# Side-chain requirements of a nanobody against a Streptomyces anti-sigma factor antagonist

A surface that mixes charged and nonpolar groups poses a double problem: a binder must cover the nonpolar parts without stranding charges away from water or a partner. The site considered here, on an anti-sigma factor antagonist from Streptomyces, is of this kind, with largely hydrophobic loop residues lying among helices that carry arginine, lysine and glutamate. All structures and binding effects described here are computed rather than measured.

Target sequence: MTDSISVAKVTVELDVSTAGAMRKMLVDLVKQGRFFLVVDLTGVDHVDSTGVGVFIGVLKRIRAHDGALALVLTSDGVLRYFRWAGLTKVFPIFGTVDTAVEFLGREVPNAHA

Starting nanobody (VHH): EVQLVESGGGLVKPGGSLRLSCAASGFLLRYYAMAWFRQAPGKEREFVSAIDAVDRIQYADSVKGRFTISRDNAKNSLYLQMNSLRAEDTAVYYCAATLYQPEDLSGPDIYAYWGQGTLVTVSS

Backbone model:
């Protein structure tokens, strides 16, 4: 990982019972100055509207800091729900963490100048 | 308002070349997977080529070695250089875009945005 990019792996379902903990985890990363986030959803096989709302809220906070957020998911069920909810028009979504990290690496301001 | 506008289609003889362009507005093309599809009369829309946000490229077998996809993020534009054109390449060519970028980009259902198409006719 580059030191500018954080990867958060989600190991629980994204629903009303878990959304608060997920929101806190992601918001805490942003509060720590981590504005380039990969959220790894490959361990998630269920999502609802409450879970979707977490990503919209976190994206707004990240954009206020000129950051970027990318998602990684492979489940057809979760993808269908994201498409239905319009998230495939909002977030870059990749099939692997490595591709998502490569994408965000292009967005991080170049510290090597 | 998201828009994709194709141009560069026309009539060309077999063996000829054309370069198609797709100008994107309302979004930053560099975040997206971009693709070309085509549809001949009476046929289903078929995949031609795609390039994702990290510049990984896919081609349909029928166009490999003859067509080259590229993009210019500064101009917010996608291109398709078509060489060695054949009658079977006659179709309306469509530009498409999606933020969903799985390993296989050939499925038309993954694309959220589509252009209106530009006609390519390869005929004597």
């Amino acid at each position: 990982m580059t030191d500018s990019i954080s990867v958060a792996k989600v190991t629980v379902e994204l629903d009303v019972s878990t959304a608060g903990a997920m929101r806190k985890m992601l918001v805490d990363l942003v509060k720590q100055g981590r504005f380039f986030l990969v959220v790894d959803l490959t361990g998630v096989d269920h999502v609802d509207s409450t879970g979707v709302g977490v990503f919209i809220g976190v994206l707004k906070r990240i954009r206020a800091h000129d950051g970027a957020l990318a998602l990684v998911l492979t489940s057809d069920g979760v993808l269908r729900y994201f498409r239905w909810a319009g998230l495939t028009k909002v977030f870059p979504i990749f099939g692997t963490v490595d591709t998502a990290v490569e994408f965000l690496g292009r967005e991080v301001p170049n510290a090597h100048a | 308002e998201v828009q994709l506008v194709e141009s560069g289609g026309g009539l060309v003889k077999p063996g000829g070349s054309l370069r198609l362009s797709c100008a994107a507005s309302g979004f930053l093309l560099r975040y997206y997977a971009m693709a070309w599809f085509r549809q001949a009369p009476g046929k289903e829309r078929e995949f031609v080529s795609a390039i994702d946000a990290v510049d990984r490229i896919q081609y349909a077998d029928s166009v490999k070695g003859r067509f080259t996809i590229s993009r210019d993020n500064a101009k917010n534009s996608l291109y398709l250089q078509m060489n060695s054109l054949r009658a079977e390449d006659t179709a309306v060519y469509y530009c498409a875009a999606t933020l969903y970028q799985p390993e296989d980009l050939s499925g038309p259902d993954i694309y959220a945005y589509w252009g209106q198409g530009t006609l390519v006719t390869v005929s004597s």

Numbering is sequential along each chain and follows no antibody scheme. All three binding loops of the starting nanobody engage the target: CDR1 meets Phe103 and Glu107, CDR2 lies along the helix from Thr99 to Arg106, and CDR3 covers Leu79 and the stretch from Thr88 to Phe94. Each step changes the template, the best design so far, and is compared with it.

## Tyr100→Leu + Tyr113→Ile

The predicted outcome of Tyr100→Leu + Tyr113→Ile is no real change in binding. In CDR3, Tyr100 rests against the target's Leu79, Thr88 and Ile93, of which leucine keeps only Ile93, and position 113 loses its contact with target Lys89. A new salt bridge from binder Arg56 to target Glu102 may compensate. The starting design remains the template.

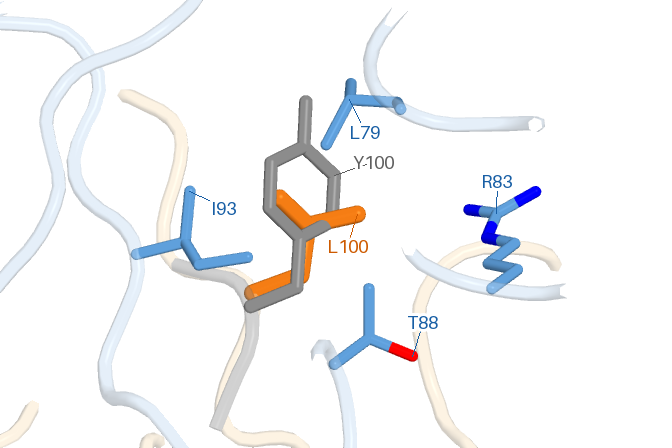
Tyr100→Leu is shown with the old side chain in gray, the new in orange, and target Leu79, Arg83, Thr88 and Ile93 in blue. In every panel, a dashed line is a polar contact in that particular model; only those that persist from model to model count as bonds in the text.

## Val54→Tyr

When Val54→Tyr is introduced, the modelled complex is far weaker. This CDR2 valine sits against target Glu102 and Phe103, with its backbone hydrogen-bonded to Arg106. The variant cannot be placed reliably, perhaps because a phenol ring is too large to fit so close to the helix. Valine stays.

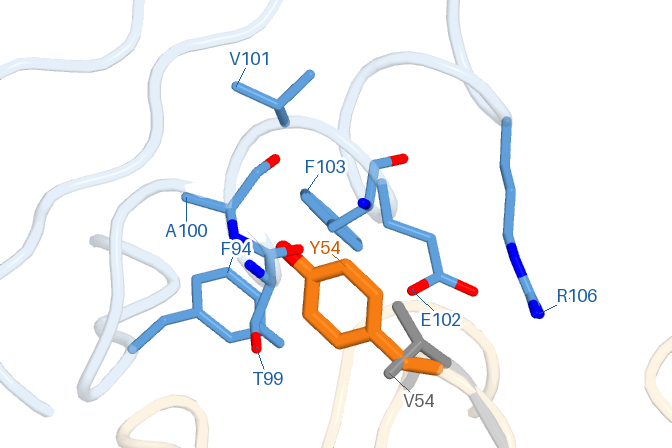
Val54→Tyr is laid onto the template's pose beside target Thr99, Glu102, Phe103 and Arg106.

## Gln101→Asn

The Gln101→Asn variant looks, in prediction, like a far worse binder than the template. Gln101 in CDR3 pairs its backbone with that of target Ile93 and leans on Phe94, whereas the variant has no well-defined binding mode. Asparagine, shorter by one methylene, may fail to supply that packing, and it is not kept.

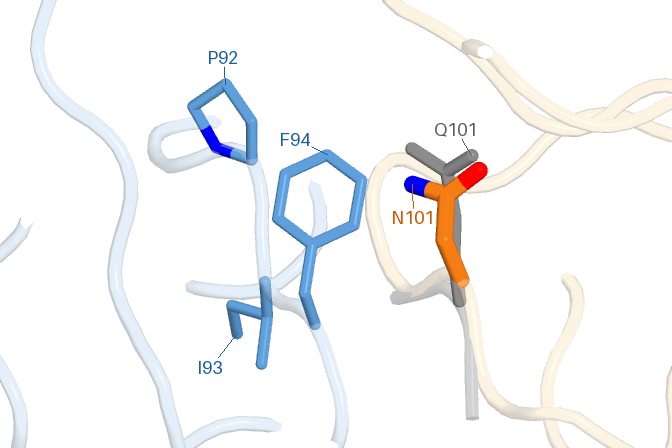
Gln101→Asn is shown with target Pro92, Ile93 and Phe94.

## Ala53→Trp

The binder with Ala53→Trp is expected to bind far less avidly than the template. Ala53 in CDR2 touches target Phe103 and hydrogen-bonds through its backbone to Arg106. With tryptophan the docking becomes uncertain, which suggests that the space around the methyl group cannot hold an indole. Alanine is retained.

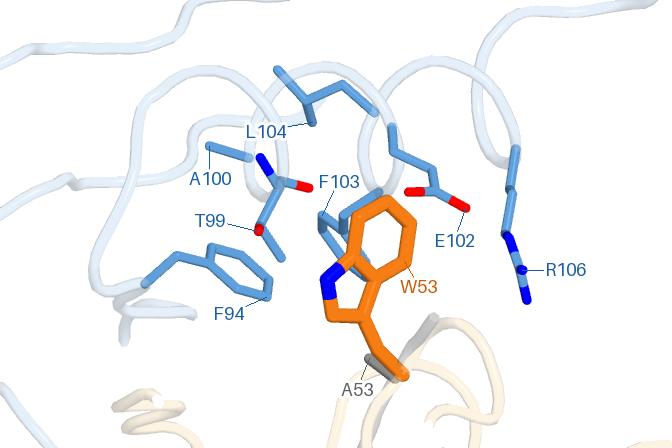
Ala53→Trp is overlaid on the template's pose near target Phe94, Phe103 and Arg106.

## Val54→Ile + Tyr100→His

The model estimates that Val54→Ile + Tyr100→His greatly boosts binding. Ile54 keeps valine's contacts and adds packing against target Thr99 and Arg106, although binder Arg56 loses its hydrogen bond to that threonine. His100 meets target Leu79, Thr88 and Ile93, as tyrosine does. A slightly larger aliphatic group plausibly fits the helix better, but neither change is tested alone, so the credit cannot be divided. Both enter the template.

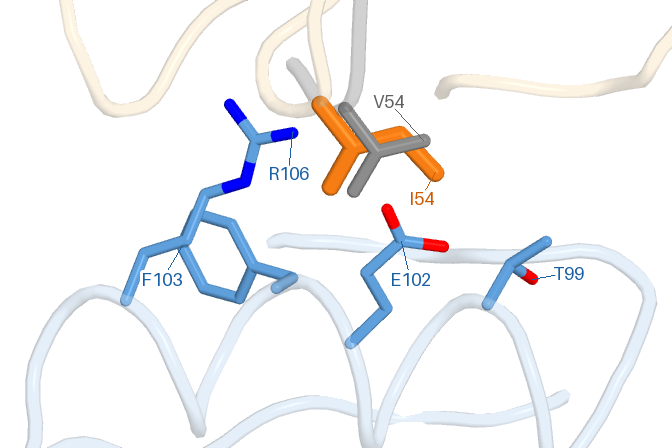
Val54→Ile is shown against target Thr99, Glu102, Phe103 and Arg106.

## Leu99→Val

The computed outcome of Leu99→Val is a large loss of binding. Leu99 in CDR3 lies along the target from Thr88 to Pro92 and shares a main-chain hydrogen bond with Ile93. The variant yields no trustworthy arrangement. Valine branches directly beside the backbone and may obstruct the approach of the two chains. The template keeps leucine.

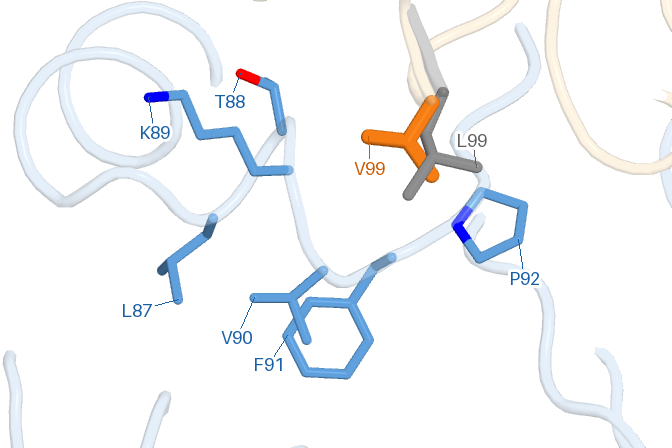
Leu99→Val is superimposed on the template's pose beside target Leu87 to Pro92.

## His100→Met

With His100→Met in place, the predicted complex is much weaker. Methionine keeps target Thr88 but gives up Leu79 and Ile93, reaching Arg83 instead. Lost packing is an incomplete explanation, since leucine here also gives up contacts in the earlier paired change without evident cost. Histidine stays.

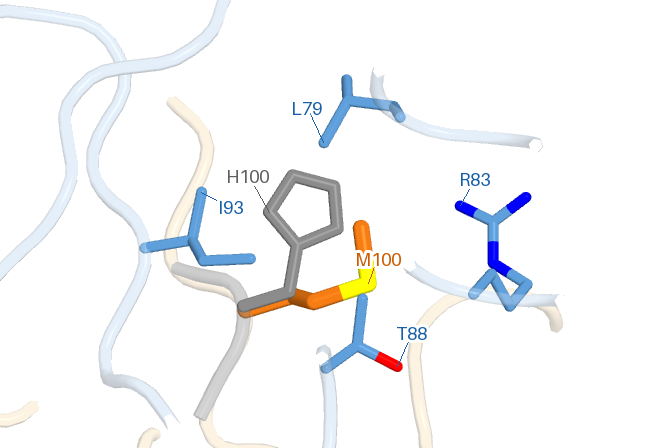
His100→Met is shown among target Leu79, Arg83, Thr88 and Ile93.

## Glu103→Asp + Ile110→Thr

As modelled, the Glu103→Asp + Ile110→Thr variant looks like a much poorer binder than the template. Neither CDR3 position makes lasting contact with the target before or after, so the contacts do not explain the result. An effect on the loop's own shape is possible. Neither change is kept.

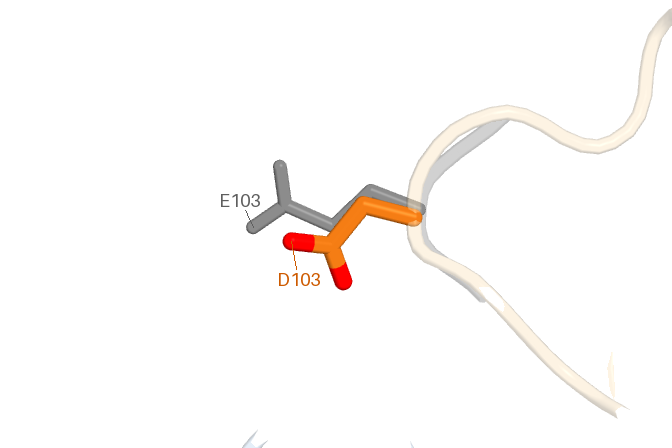
Binder Glu103→Asp is shown with no target residue near enough to draw.

## Thr98→His + Ala112→Tyr

The nanobody with Thr98→His + Ala112→Tyr is predicted to bind much less avidly. In the template's CDR3, Thr98 only grazes target Thr88, and Ala112 abuts target Lys89. The variant finds no dependable placement. Either new ring could crowd this part of the interface, and the pair is discarded.

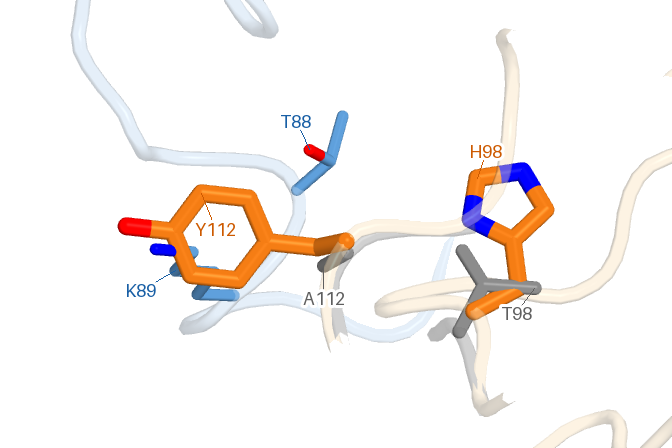
Thr98→His + Ala112→Tyr is laid onto the template's pose beside target Thr88 and Lys89.

## Arg30→Ile

The model indicates that Arg30→Ile diminishes binding. Arg30 in CDR1 forms a salt bridge with target Glu107, while the shorter, uncharged isoleucine makes no persistent contact. The missing ion pair is the likely cause, and arginine is retained.

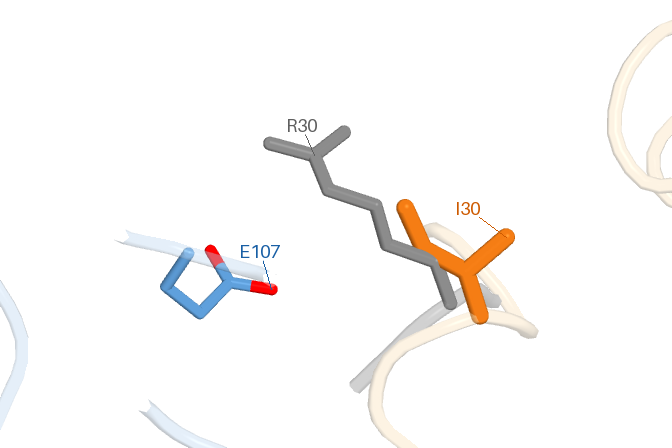
Arg30→Ile is shown with target Glu107.

## Leu99→Gly

The predicted outcome of Leu99→Gly is a gain in binding. Glycine surrenders leucine's packing, but keeps the main-chain hydrogen bond to target Ile93 and adds another to Thr88. Binder Tyr32 now lies against target Lys89 and hydrogen-bonds to its backbone, and binder Arg30 gains packing with target Glu107, although binder His100 leaves target Ile93. Removing the side chain probably lets the backbones settle closer together. Gly99 is carried forward.

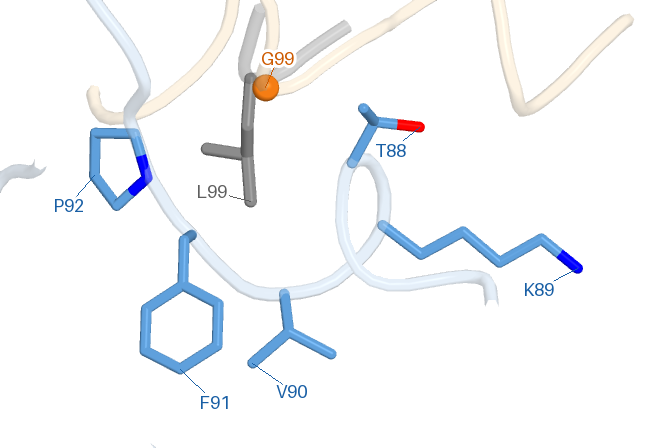
Leu99→Gly is shown alongside target Thr88 to Pro92.

## Tyr31→Val

When Tyr31→Val is introduced, the modelled complex is about as tight as before. Valine preserves this CDR1 position's contact with target Phe103 but loses the packing and hydrogen bond to Glu107, and binder Arg30 also stops packing against that glutamate. These interactions seem to add little net benefit. The template keeps tyrosine.

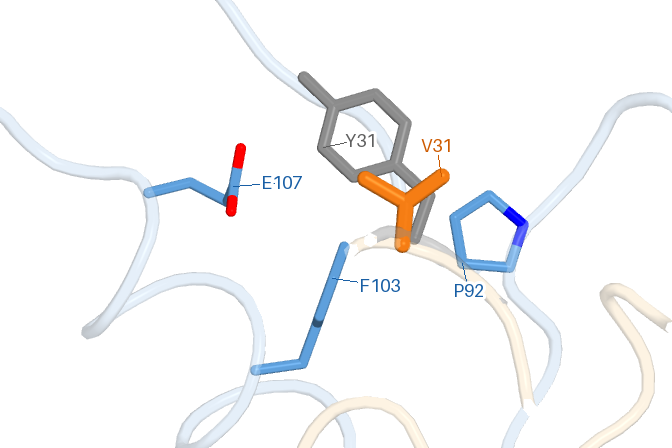
Tyr31→Val is shown near target Pro92, Phe103 and Glu107.

## Asp109→Glu

The Asp109→Glu variant is computed to be neither a better nor a worse binder. Either acid at this CDR3 position only brushes target Arg83, so the extra methylene alters neither charge nor contact. Aspartate stays.

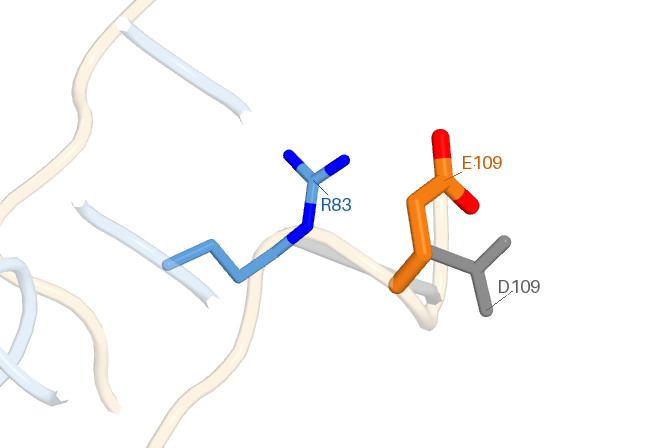
Asp109→Glu is shown with target Arg83.

## Tyr31→Arg

The binder with Tyr31→Arg is expected to bind more avidly than the template. Arginine still lies against target Phe103 and replaces the neutral hydrogen bond to Glu107 with a salt bridge. It also approaches the like charge of target Arg63, a cost that the new ion pair appears to outweigh. Arg31 joins the template.

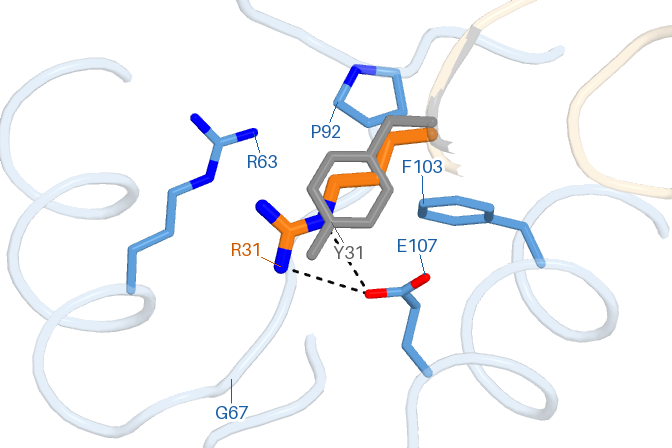
Tyr31→Arg is shown among target Arg63, Pro92, Phe103 and Glu107.

## Gly99→Thr

The model estimates that Gly99→Thr reduces binding. Threonine keeps the main-chain bonds to target Thr88 and Ile93, adds hydrogen bonds to the backbone of Thr88 and Phe91, and presses against both residues and Lys89. Elsewhere, binder Ala53 gains a backbone hydrogen bond to target Arg106, binder His100 regains target Ile93, and binder Arg31 clears target Arg63, but binder Tyr32 loses its packing against target Lys89.

These mostly favorable contacts do not account for the loss. Threonine branches beside the backbone as valine does, so it may strain the fit. Glycine is retained.

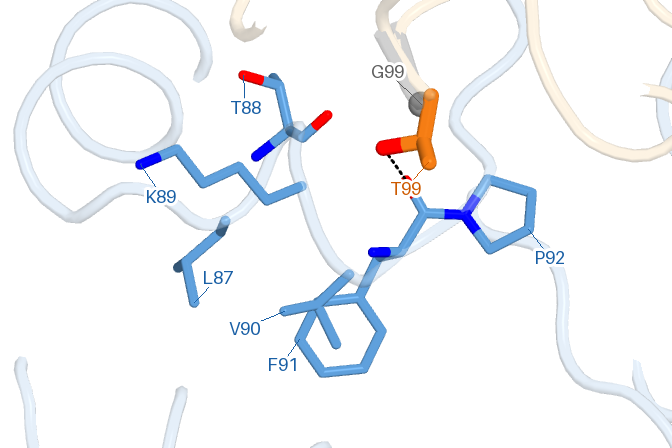
Gly99→Thr is shown alongside target Leu87 to Pro92.

## Arg31→Glu

The predicted result of Arg31→Glu is a severe loss of binding. Glutamate maintains contact with target Phe103 but trades the salt bridge to Glu107 for one to Arg63. The two pairings appear unequal, perhaps because an acid here must also sit near the negative charge of target Glu107. The template keeps arginine.

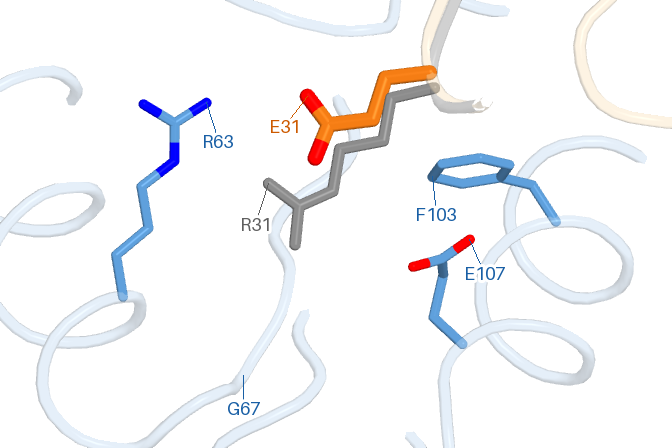
Arg31→Glu is shown with target Arg63, Gly67, Phe103 and Glu107.

## Asp55→Glu

When Asp55→Glu is introduced, the computed strength of the complex is essentially no different. The longer CDR2 acid preserves the salt bridge to target Arg106 and adds packing against it, while binder Ile54 loses its own packing there. The effects may cancel, and aspartate stays.

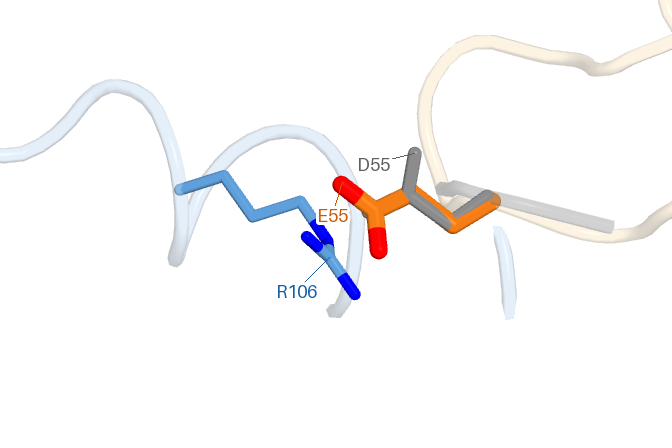
Asp55→Glu is shown with target Arg106.

## The resulting design and what the target asks of a binder

The best design overall carries Tyr31→Arg + Val54→Ile + Leu99→Gly + Tyr100→His. It is predicted to bind far better than the start, with a confidently modelled interface.

Final sequence: EVQLVESGGGLVKPGGSLRLSCAASGFLLRRYAMAWFRQAPGKEREFVSAIDAIDRIQYADSVKGRFTISRDNAKNSLYLQMNSLRAEDTAVYYCAATGHQPEDLSGPDIYAYWGQGTLVTVSS

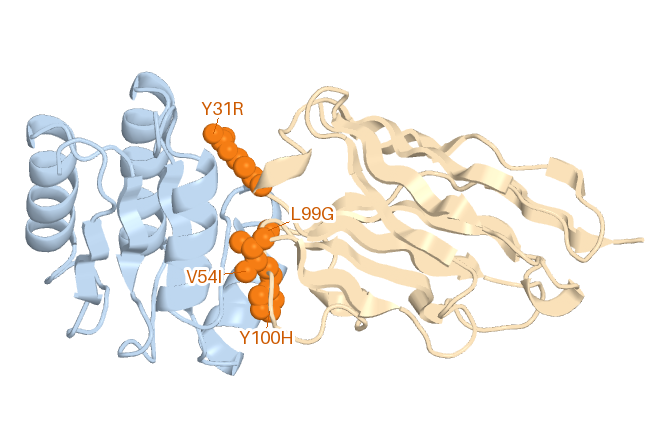
The whole final complex is shown with the target in pale blue, the binder in pale orange, and the side chains that differ from the start as orange spheres.

In CDR1, the predictions favor positive charge facing target Glu107, supplied by arginine at binder positions 30 and 31, with Tyr32 resting on target Lys89. In CDR2 they favor a small residue at 53 and a medium aliphatic one at 54 against target Phe103, followed by either acid at 55 to pair with target Arg106.

In CDR3 they favor close backbone pairing with target Thr88 and Ile93, best served among the residues tried by glycine at binder position 99 and glutamine at 101. Histidine suits position 100, although its advantage over tyrosine is seen only together with Ile54.

The predictions disfavor large aromatic rings at binder positions 53 and 54, loss of the charge at 30, an acid at 31, β-branched residues at 99, methionine at 100 and a shorter amide at 101. They also caution against enlarging 98 and 112 together, and against assuming that CDR3 residues away from the target can be changed freely. At this site, matched charge and an unobstructed backbone fit appear to matter more than added contacts.